Mutating a nanobody against a Phocaeicola vulgatus protein

The starting design is a 122-residue nanobody (VHH) that sits against a helix and a neighbouring strand of its target, a metallo-beta-lactamase domain-containing protein from Phocaeicola vulgatus. All structures and binding outcomes here come from computer prediction, with nothing measured. Residues are numbered sequentially along each chain.

Target: MHAILNTFKSGVGDCVFMRLIKDDATFSIMIDCGKYTPEINLFIKEKLHKHIDLLIVTHIDDDHINGVCEMLIAMPEITIGKIFYNCYQLLSGEGAF

Starting design: QVQLVESGGGVVQAGGSLRLSCAASGSLDGLLPVAWYRQAPGNVRRLVAAIRTASGSTNYEDSVRGRFTISRDNAENTVSLQMNSLKPEDTAIYYCNVIQLNPRANTIPRSWGQGTQVTVSS

Here is the predicted structure of the unmutated complex.
């Protein structure tokens, strides 16, 4: 098994993608995104085929989730397998969407 | 899953106004953005306007900027699209979409309404 890591700089809060490849299987992961850019849009379309198996949002404040929201608005056809996010902030009311 | 009901479509003369409404049957707290899309005959569904429910931040397609206004009413659990200075090119079926975060199911189900027809006659 090997992994391909792609990090896109977006000022504060980078966009991180990982593809885990084992035999013929590929598993795609997105971890946070501060800002959605045309380069990221092209990457998702060309390399991920508009699908992300696992979306991880480590904090739900704007600096970590803003690019995720922009992605979801810009690419309504995208499919997401699973999402994990920090529920503590929702329970406390901090960084609510 | 949130259920959505769009309303406010109809037939209007060019230069006229309409107000579309998207009513949600469930809680919008913690939800990702609410957006209006439109689909003209023979075309793909395209973004019109979006509002982030937590911050109130808005985003508009260039062709509608300055003419359309998206807003939300927390008390009524609704999102509205005020459409002014309507043009025949605005003729389409308008869809409300809510992007939900469901921590129990760990998924992002998209909720679409049935759509509401807007027809702008010259």
């Amino acid at each position: 098994m090997h992994a391909i890591l792609n990090t896109f700089k977006s000022g504060v809060g980078d966009c991180v993608f990982m593809r885990l490849i084992k035999d013929d299987a590929t598993f795609s992961i997105m971890i946070d995104c501060g800002k959605y850019t045309p380069e990221i849009n092209l990457f998702i379309k060309e390399k991920l085929h508009k699908h992300i198996d696992l979306l991880i949002v480590t904090h739900i404040d704007d600096d970590h989730i803003n690019g995720v929201c922009e992605m979801l608005i810009a690419m309504p056809e995208i499919t997401i397998g699973k999402i994990f996010y920090n529920c503590y902030q929702l329970l406390s009311g901090e960084g609510a969407f | 899953q949130v259920q959505l009901v769009e309303s406010g479509g109809g037939v209007v003369q060019a230069g006229g106004s309409l107000r579309l409404s998207c009513a949600a049957s469930g809680s919008l707290d913690g939800l990702l953005p609410v957006a209006w899309y439109r689909q003209a005959p023979g075309n793909v569904r395209r973004l019109v306007a979006a509002i982030r429910t937590a911050s109130g931040s808005t985003n508009y397609e260039d062709s509608v900027r300055g003419r359309f206004t998206i807003s939300r009413d927390n008390a009524e659990n609704t999102v509205s699209l005020q459409m002014n200075s309507l043009k025949p090119e605005d003729t389409a079926i308008y869809y409300c979409n809510v992007i939900q975060l469901n921590p129990r199911a760990n998924t992002i189900p998209r909720s679409w309404g049935q759509g509401t027809q807007v027809t702008v006659s010259s």

The binder's Pro33, Leu47 and Ala50 gather around Ile73 on the target helix, while its Tyr37 and Trp112 rest on target Pro76. From CDR2, Arg52 reaches target Asp62. CDR3 runs from the end of the helix across to the target's strand residues Ile83 and Tyr85.

The first candidate is R52I in CDR2, and the predicted verdict is about unchanged binding. Binder Arg52 makes a salt bridge with target Asp62, hydrogen-bonds to Asn66 and lies against Cys69. Isoleucine gives up both polar links but packs on Cys69 and Glu70, and binder Thr53 and Arg110 pick up contacts with target Asn66 and Leu72, respectively. The extra packing may offset the loss. The starting design stays.

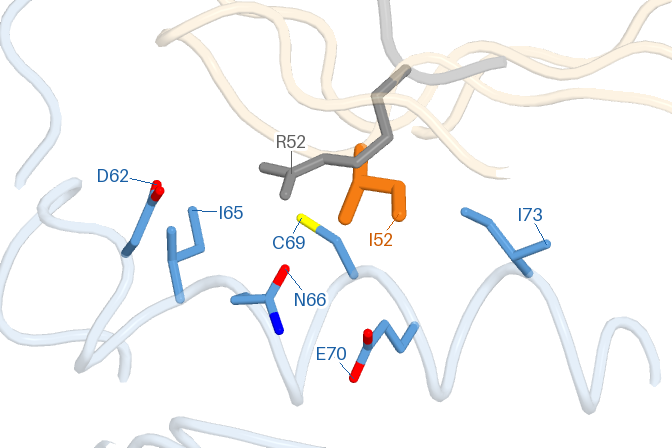
R52I near target Asp62, Asn66, Cys69 and Glu70, with the old side chain gray, the new one orange and target residues blue. Here and below, any dashes link polar atoms that lie close in one sampled model; some don't hold up in repeat predictions, and the text doesn't count them.

R110Y in CDR3 is worth a look, because it is predicted to impair binding severely. Binder Arg110 hydrogen-bonds to the backbone of target Leu72 and Pro76 and leans on Pro76. Tyrosine probably cannot reproduce those bonds, but the candidate has no reliable pose in which to check.

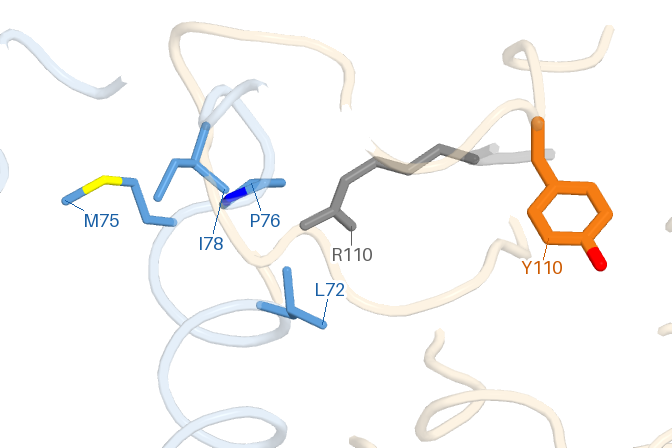
R110Y laid onto the earlier pose, beside target Leu72, Met75 and Pro76.

If N106V is introduced into CDR3, binding is expected to weaken. Binder Asn106 pairs backbone to backbone with target Ile83 and touches Phe84. Valine has the same backbone groups, so the side chain presumably matters, though the model cannot place this candidate with confidence.

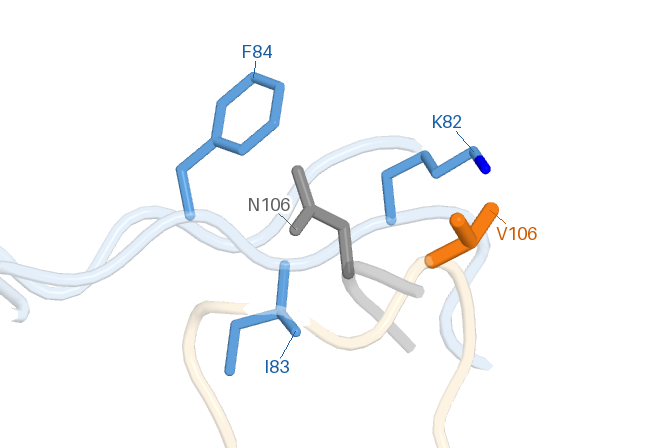
N106V laid onto the earlier pose, next to target Lys82, Ile83 and Phe84.

A54R vs. the best design so far: roughly equivalent in predicted binding. Ala54 in CDR2 has no consistent contact with the target. Arginine reaches target Ile60, but this touch brings no charge partner and seems to add little, so the mutation is not kept.

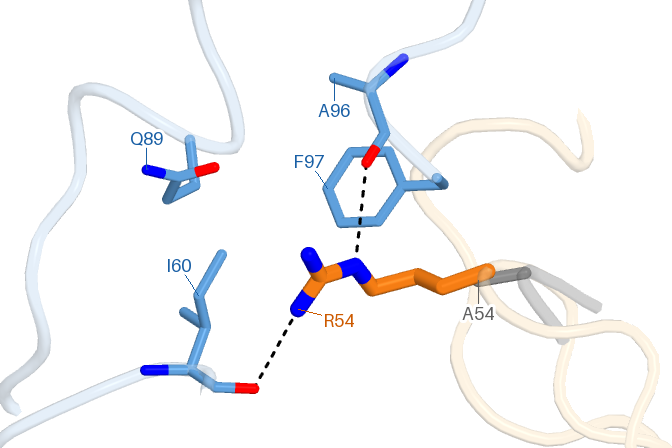
A54R with target Ile60, Gln89, Ala96 and Phe97.

The computed verdict on N106I is reduced binding. Again no trustworthy pose emerges, leaving the fate of the pairing with target Ile83 unknown. Isoleucine and valine both branch right next to the backbone, which may be awkward at this point in CDR3.

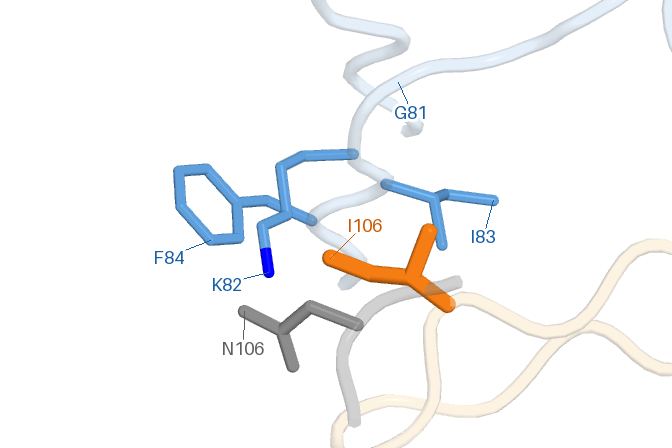
N106I laid onto the earlier pose, alongside target Lys82, Ile83 and Phe84.

L31M in CDR1 is worth a look, because it leaves predicted binding about where it was. Neither leucine nor methionine holds a steady contact with the target, so exchanging one aliphatic side chain for another has little to act on. Leu31 stays.

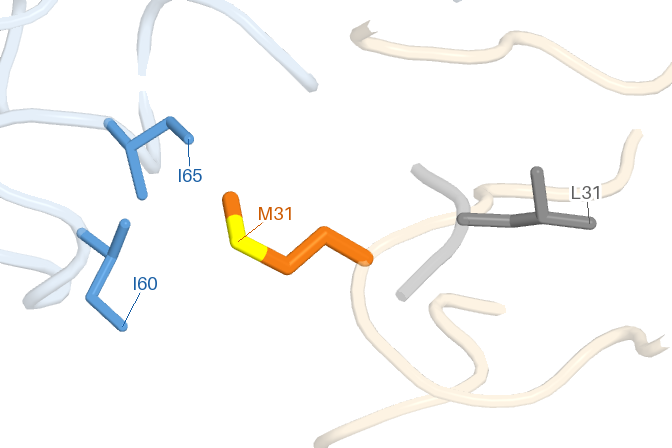
L31M near target Ile60 and Ile65, with the old binder laid onto the new pose.

If S55R is introduced into CDR2, modelled binding stays about the same. Binder Ser55 makes no lasting contact, whereas arginine forms a salt bridge with target Asp62. Meanwhile, the backbone bond between binder Asn106 and target Ile83 disappears. Gain and loss may cancel, or a second arginine may add little at an aspartate that already has a partner in the starting design.

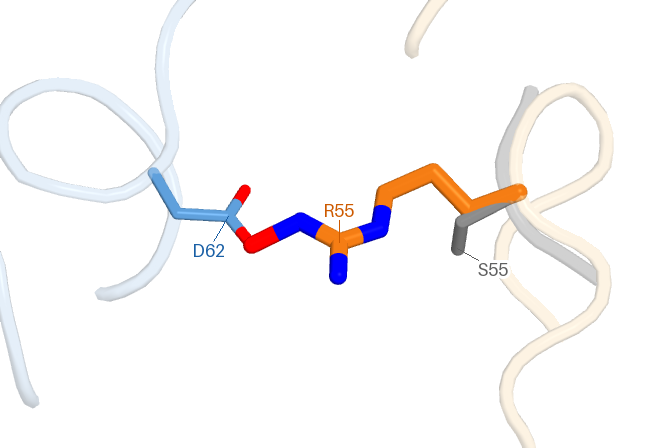
S55R and target Asp62.

P33W vs. the best design so far: predicted to be about equal. At this CDR1 position, tryptophan keeps proline's contacts with target Cys69 and Ile73 and adds Glu70. The binder shifts, bringing its Ala24 onto target Phe97 and its Leu28 onto Ala96 and Phe97, while its Ile108 leaves target Ile80. The bulk seems to redistribute contacts without a net benefit.

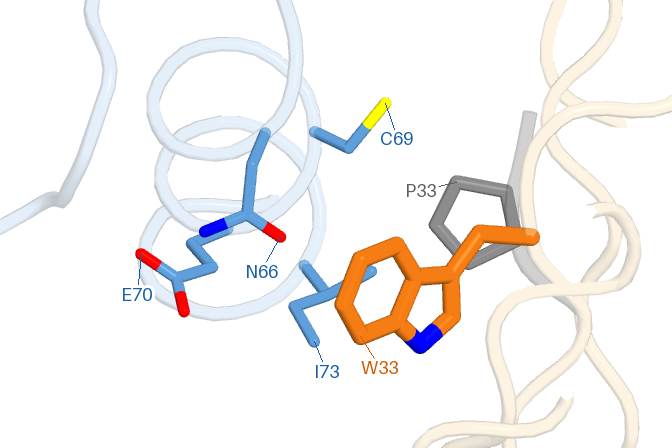
P33W against target Asn66, Cys69, Glu70 and Ile73.

The verdict on R110F is little change in predicted binding. Arginine's hydrogen bonds to the backbone of target Leu72 and Pro76 are gone, phenylalanine finds no steady partner, and the binder adopts a different pose. This is therefore poor evidence that the ring can do arginine's job, and the contacts don't explain why it fares better than tyrosine.

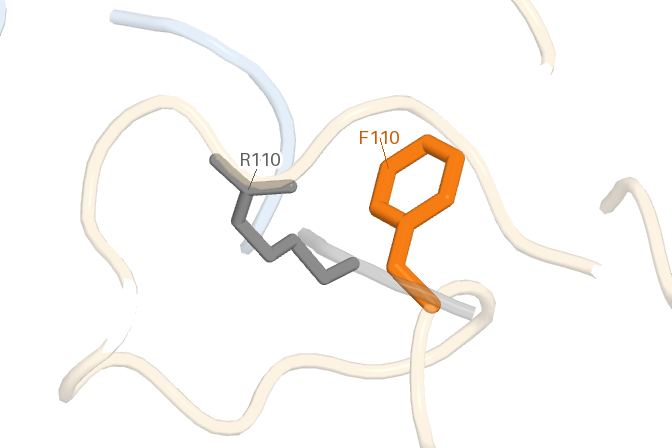
R110F, with the old binder laid onto the new pose and no target residue close enough to draw.

R52N is worth a look, because it lowers predicted binding. Asparagine is polar, but it is short and uncharged, so it cannot replace the salt bridge to target Asp62 and probably offers less packing than isoleucine. Without a dependable pose, that remains an inference. The starting design is still the best design so far.

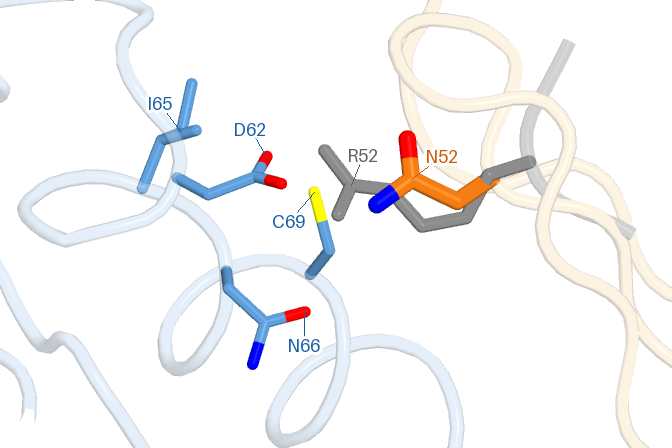
R52N near target Asp62, Ile65, Asn66 and Cys69.

If L101F is introduced into CDR3, binding is predicted to improve greatly. Binder Leu101 packs on target Tyr85, and phenylalanine covers both Tyr85 and Ile83. A broad, flat ring plausibly fits this hydrophobic face of the strand better than leucine does. The mutation is carried forward, making this candidate the best design so far.

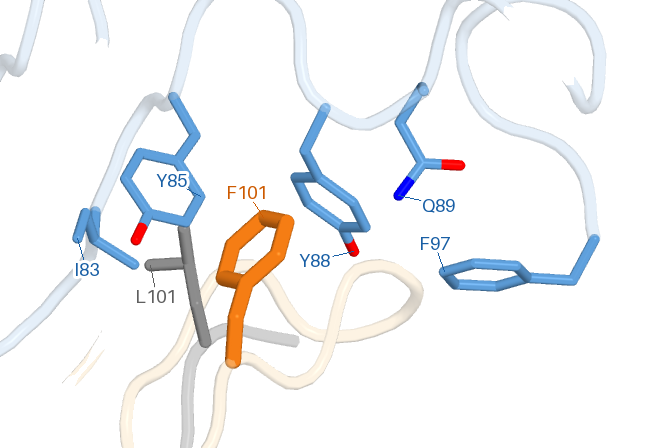
L101F with target Ile83, Tyr85 and Tyr88.

N106L vs. the best design so far: comparable in computed binding. With Phe101 present, binder Asn106 also bonds through its side chain to the backbone of target Ile83. Leucine loses that bond but retains the backbone pairing and the contact with Phe84. It branches farther out than valine or isoleucine, which could explain the tolerance, although those two were tried without Phe101. Asn106 stays.

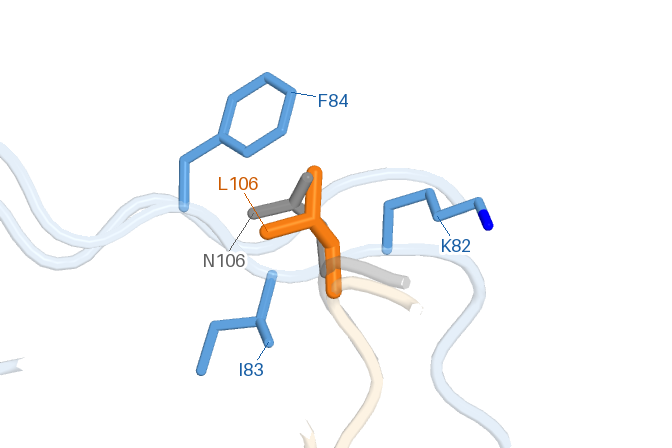
N106L beside target Lys82, Ile83 and Phe84.

The predicted verdict on R110W is sharply reduced binding. The binder takes up another pose, with tryptophan against target Leu90, and arginine's bonds to Leu72 and Pro76 are lost. None of the three aromatics yields a confident model of the original arrangement, which suggests that arginine's reach and hydrogen-bond donors help hold it in place.

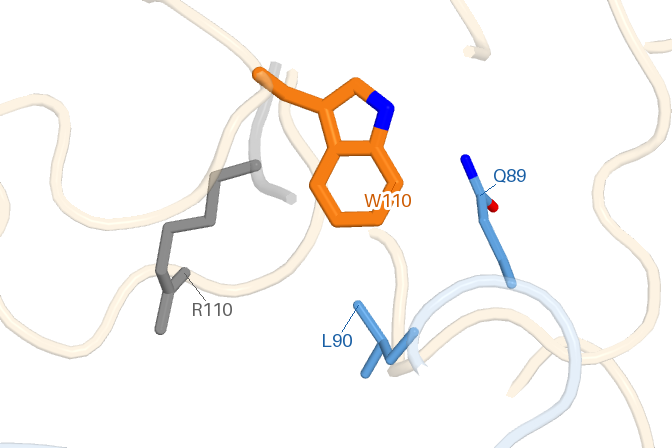
R110W near target Gln89 and Leu90, with the old binder laid onto the new pose.

P103A in CDR3 is worth a look, because it hardly moves predicted binding. Binder Pro103 touches target Tyr85 in the starting design, but it has no regular contact once Phe101 is in place, and alanine has none either. The loop apparently tolerates losing proline's rigidity, but gains nothing from it.

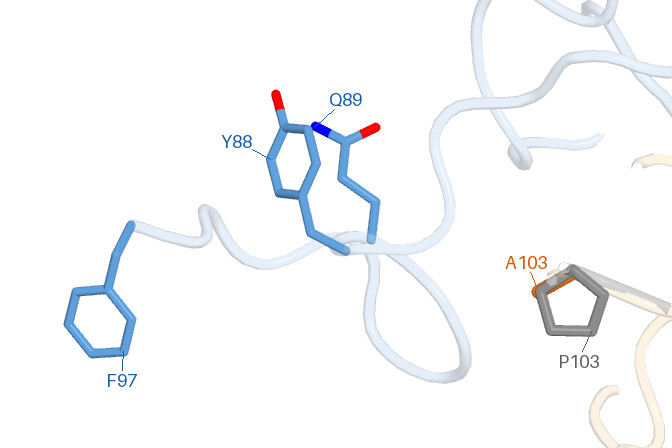
P103A with target Tyr88, Gln89 and Phe97.

If L31Y is introduced into CDR1, binding is expected to improve. Binder Leu31 only grazes target Ile60, Ile65, Cys69 and Tyr85, while tyrosine settles against Ile60 and Cys87. Nearby, binder Asp29 gains a hydrogen bond and packing with target Tyr85. The ring seems to fill space that leucine and methionine leave open, and may steady the loop. L31Y joins L101F in the best design so far.

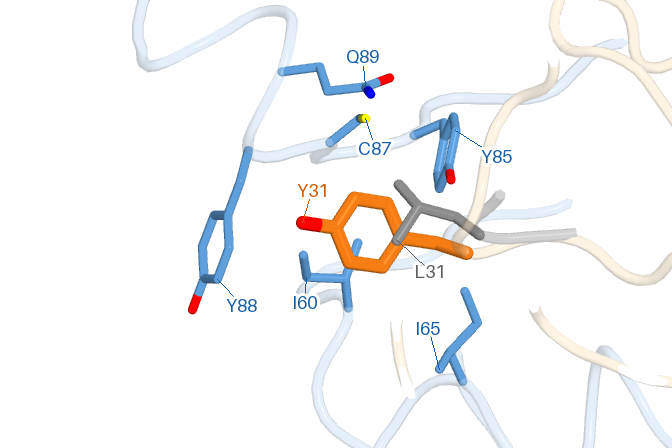
L31Y among target Ile60, Ile65, Tyr85 and Cys87.

R52N, now with Tyr31 and Phe101 present, vs. the best design so far: much weaker in the prediction. As before, no convincing pose is found. The added aromatic contacts do not appear to make up for losing arginine's hold on target Asp62, Asn66 and Cys69.

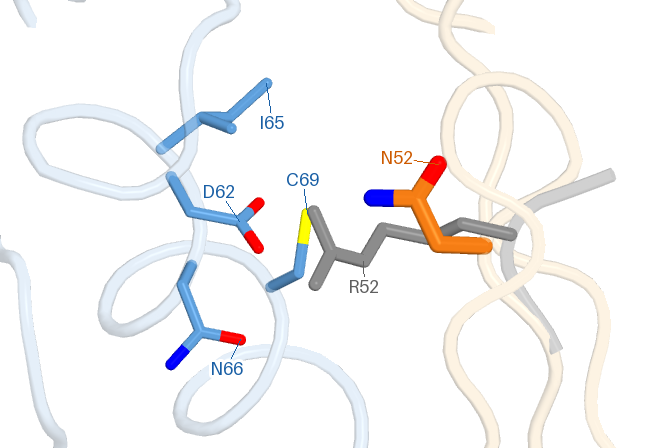
R52N laid onto the earlier pose, near target Asp62, Asn66 and Cys69.

The modelled verdict on I108P in CDR3 is greatly reduced binding. Binder Ile108 nestles among target Leu72, Ile80 and Ile83, and proline keeps none of these contacts. The hydrogen bonds from binder Ala105 to target Lys82 and from binder Asn106 to target Ile83 also vanish, while binder Thr107 pairs with the backbone of target Gly81. Proline probably both vacates the hydrophobic patch and distorts the loop's fit along the strand.

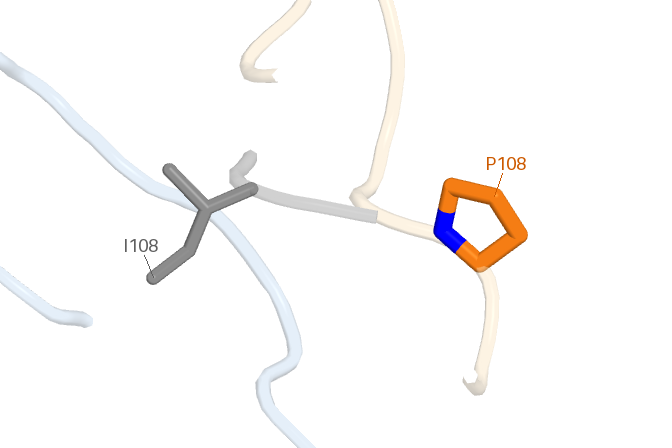
I108P, with the old binder laid onto the new pose and no target residue within drawing range.

I108V is worth a look, because it is predicted to impair binding heavily. Valine, just one carbon smaller, still touches target Ile80 and Ile83 but no longer reaches Leu72. Binder Asp29 and Leu32 also lose their contacts with target Tyr85. Together with the proline result, this suggests that filling the patch helps seat the whole binder.

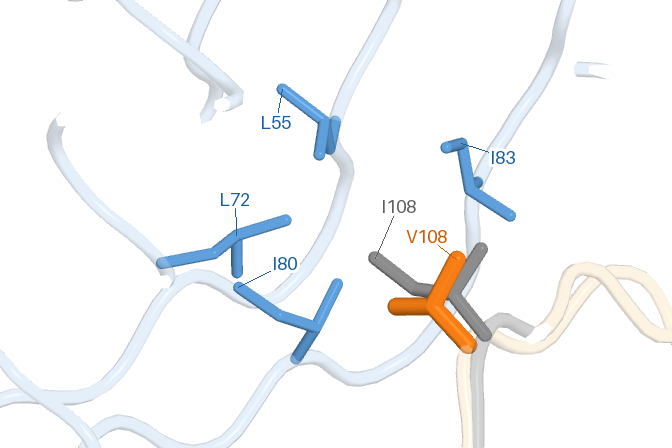
I108V with target Leu55, Leu72, Ile80 and Ile83.

If R52M is introduced, predicted binding weakens substantially. Methionine lies on target Cys69, Glu70 and Ile73 but loses the links to Asp62 and Asn66. The pose shifts, and binder Phe101, Pro103 and Asn106 gain packing on target Ile65, Tyr85 and Ile83, respectively, while binder Asp29 and Leu32 come off Tyr85. Isoleucine is tolerated here in the starting design, so the polar links may matter more once CDR1 is engaged, though methionine's different shape could also be responsible.

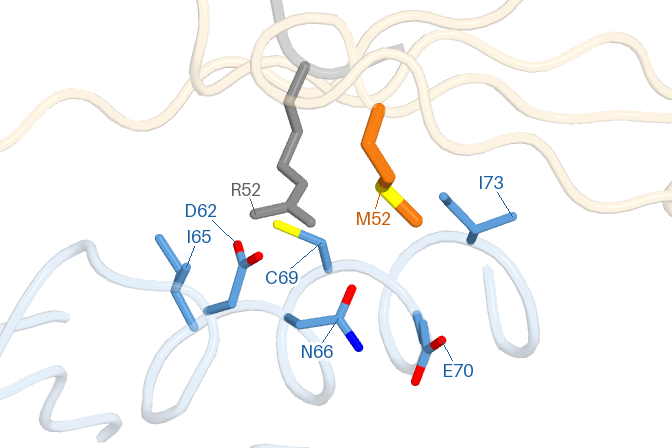
R52M near target Asp62, Asn66, Cys69, Glu70 and Ile73.

The best design overall carries L101F and L31Y. It is predicted to bind far better than the starting design, and its interface is modelled with confidence.

Final design: QVQLVESGGGVVQAGGSLRLSCAASGSLDGYLPVAWYRQAPGNVRRLVAAIRTASGSTNYEDSVRGRFTISRDNAENTVSLQMNSLKPEDTAIYYCNVIQFNPRANTIPRSWGQGTQVTVSS

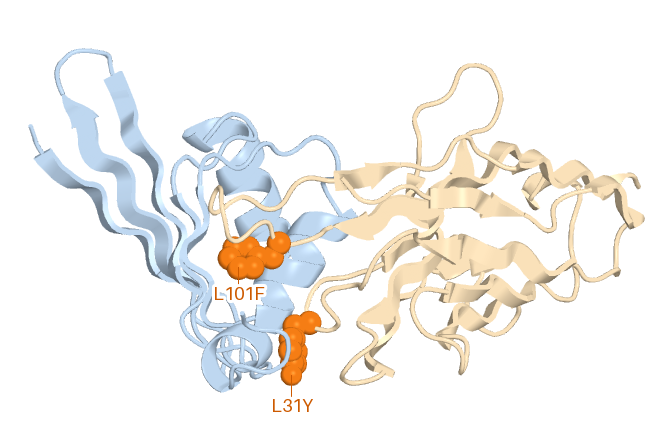
The final complex, with the target pale blue, the binder pale orange and the side chains that differ from the start as orange spheres.

For this target, the predictions favor aromatic rings at two binder positions: phenylalanine at 101, over target Ile83, Tyr85 and Leu90, and tyrosine at 31, against target Ile60 and Cys87, with binder Asp29 and Leu32 supporting on target Tyr85. They favor isoleucine at 108 to span target Leu72, Ile80 and Ile83. They also favor keeping arginine at 52 for target Asp62 and Asn66, and at 110 for the backbone of target Leu72 and Pro76. Binder position 106 pairs with the target strand and accepts asparagine or leucine. The framework contacts around target Ile73 and Pro76 remain in the final design, but their importance is untested.

The predictions argue against valine or proline at binder position 108, valine or isoleucine at 106, asparagine or methionine at 52, and aromatics at 110. Additional contacts do not guarantee a gain, since tryptophan at 33 and arginine at 54 or 55 all touch more of the target without improving computed binding.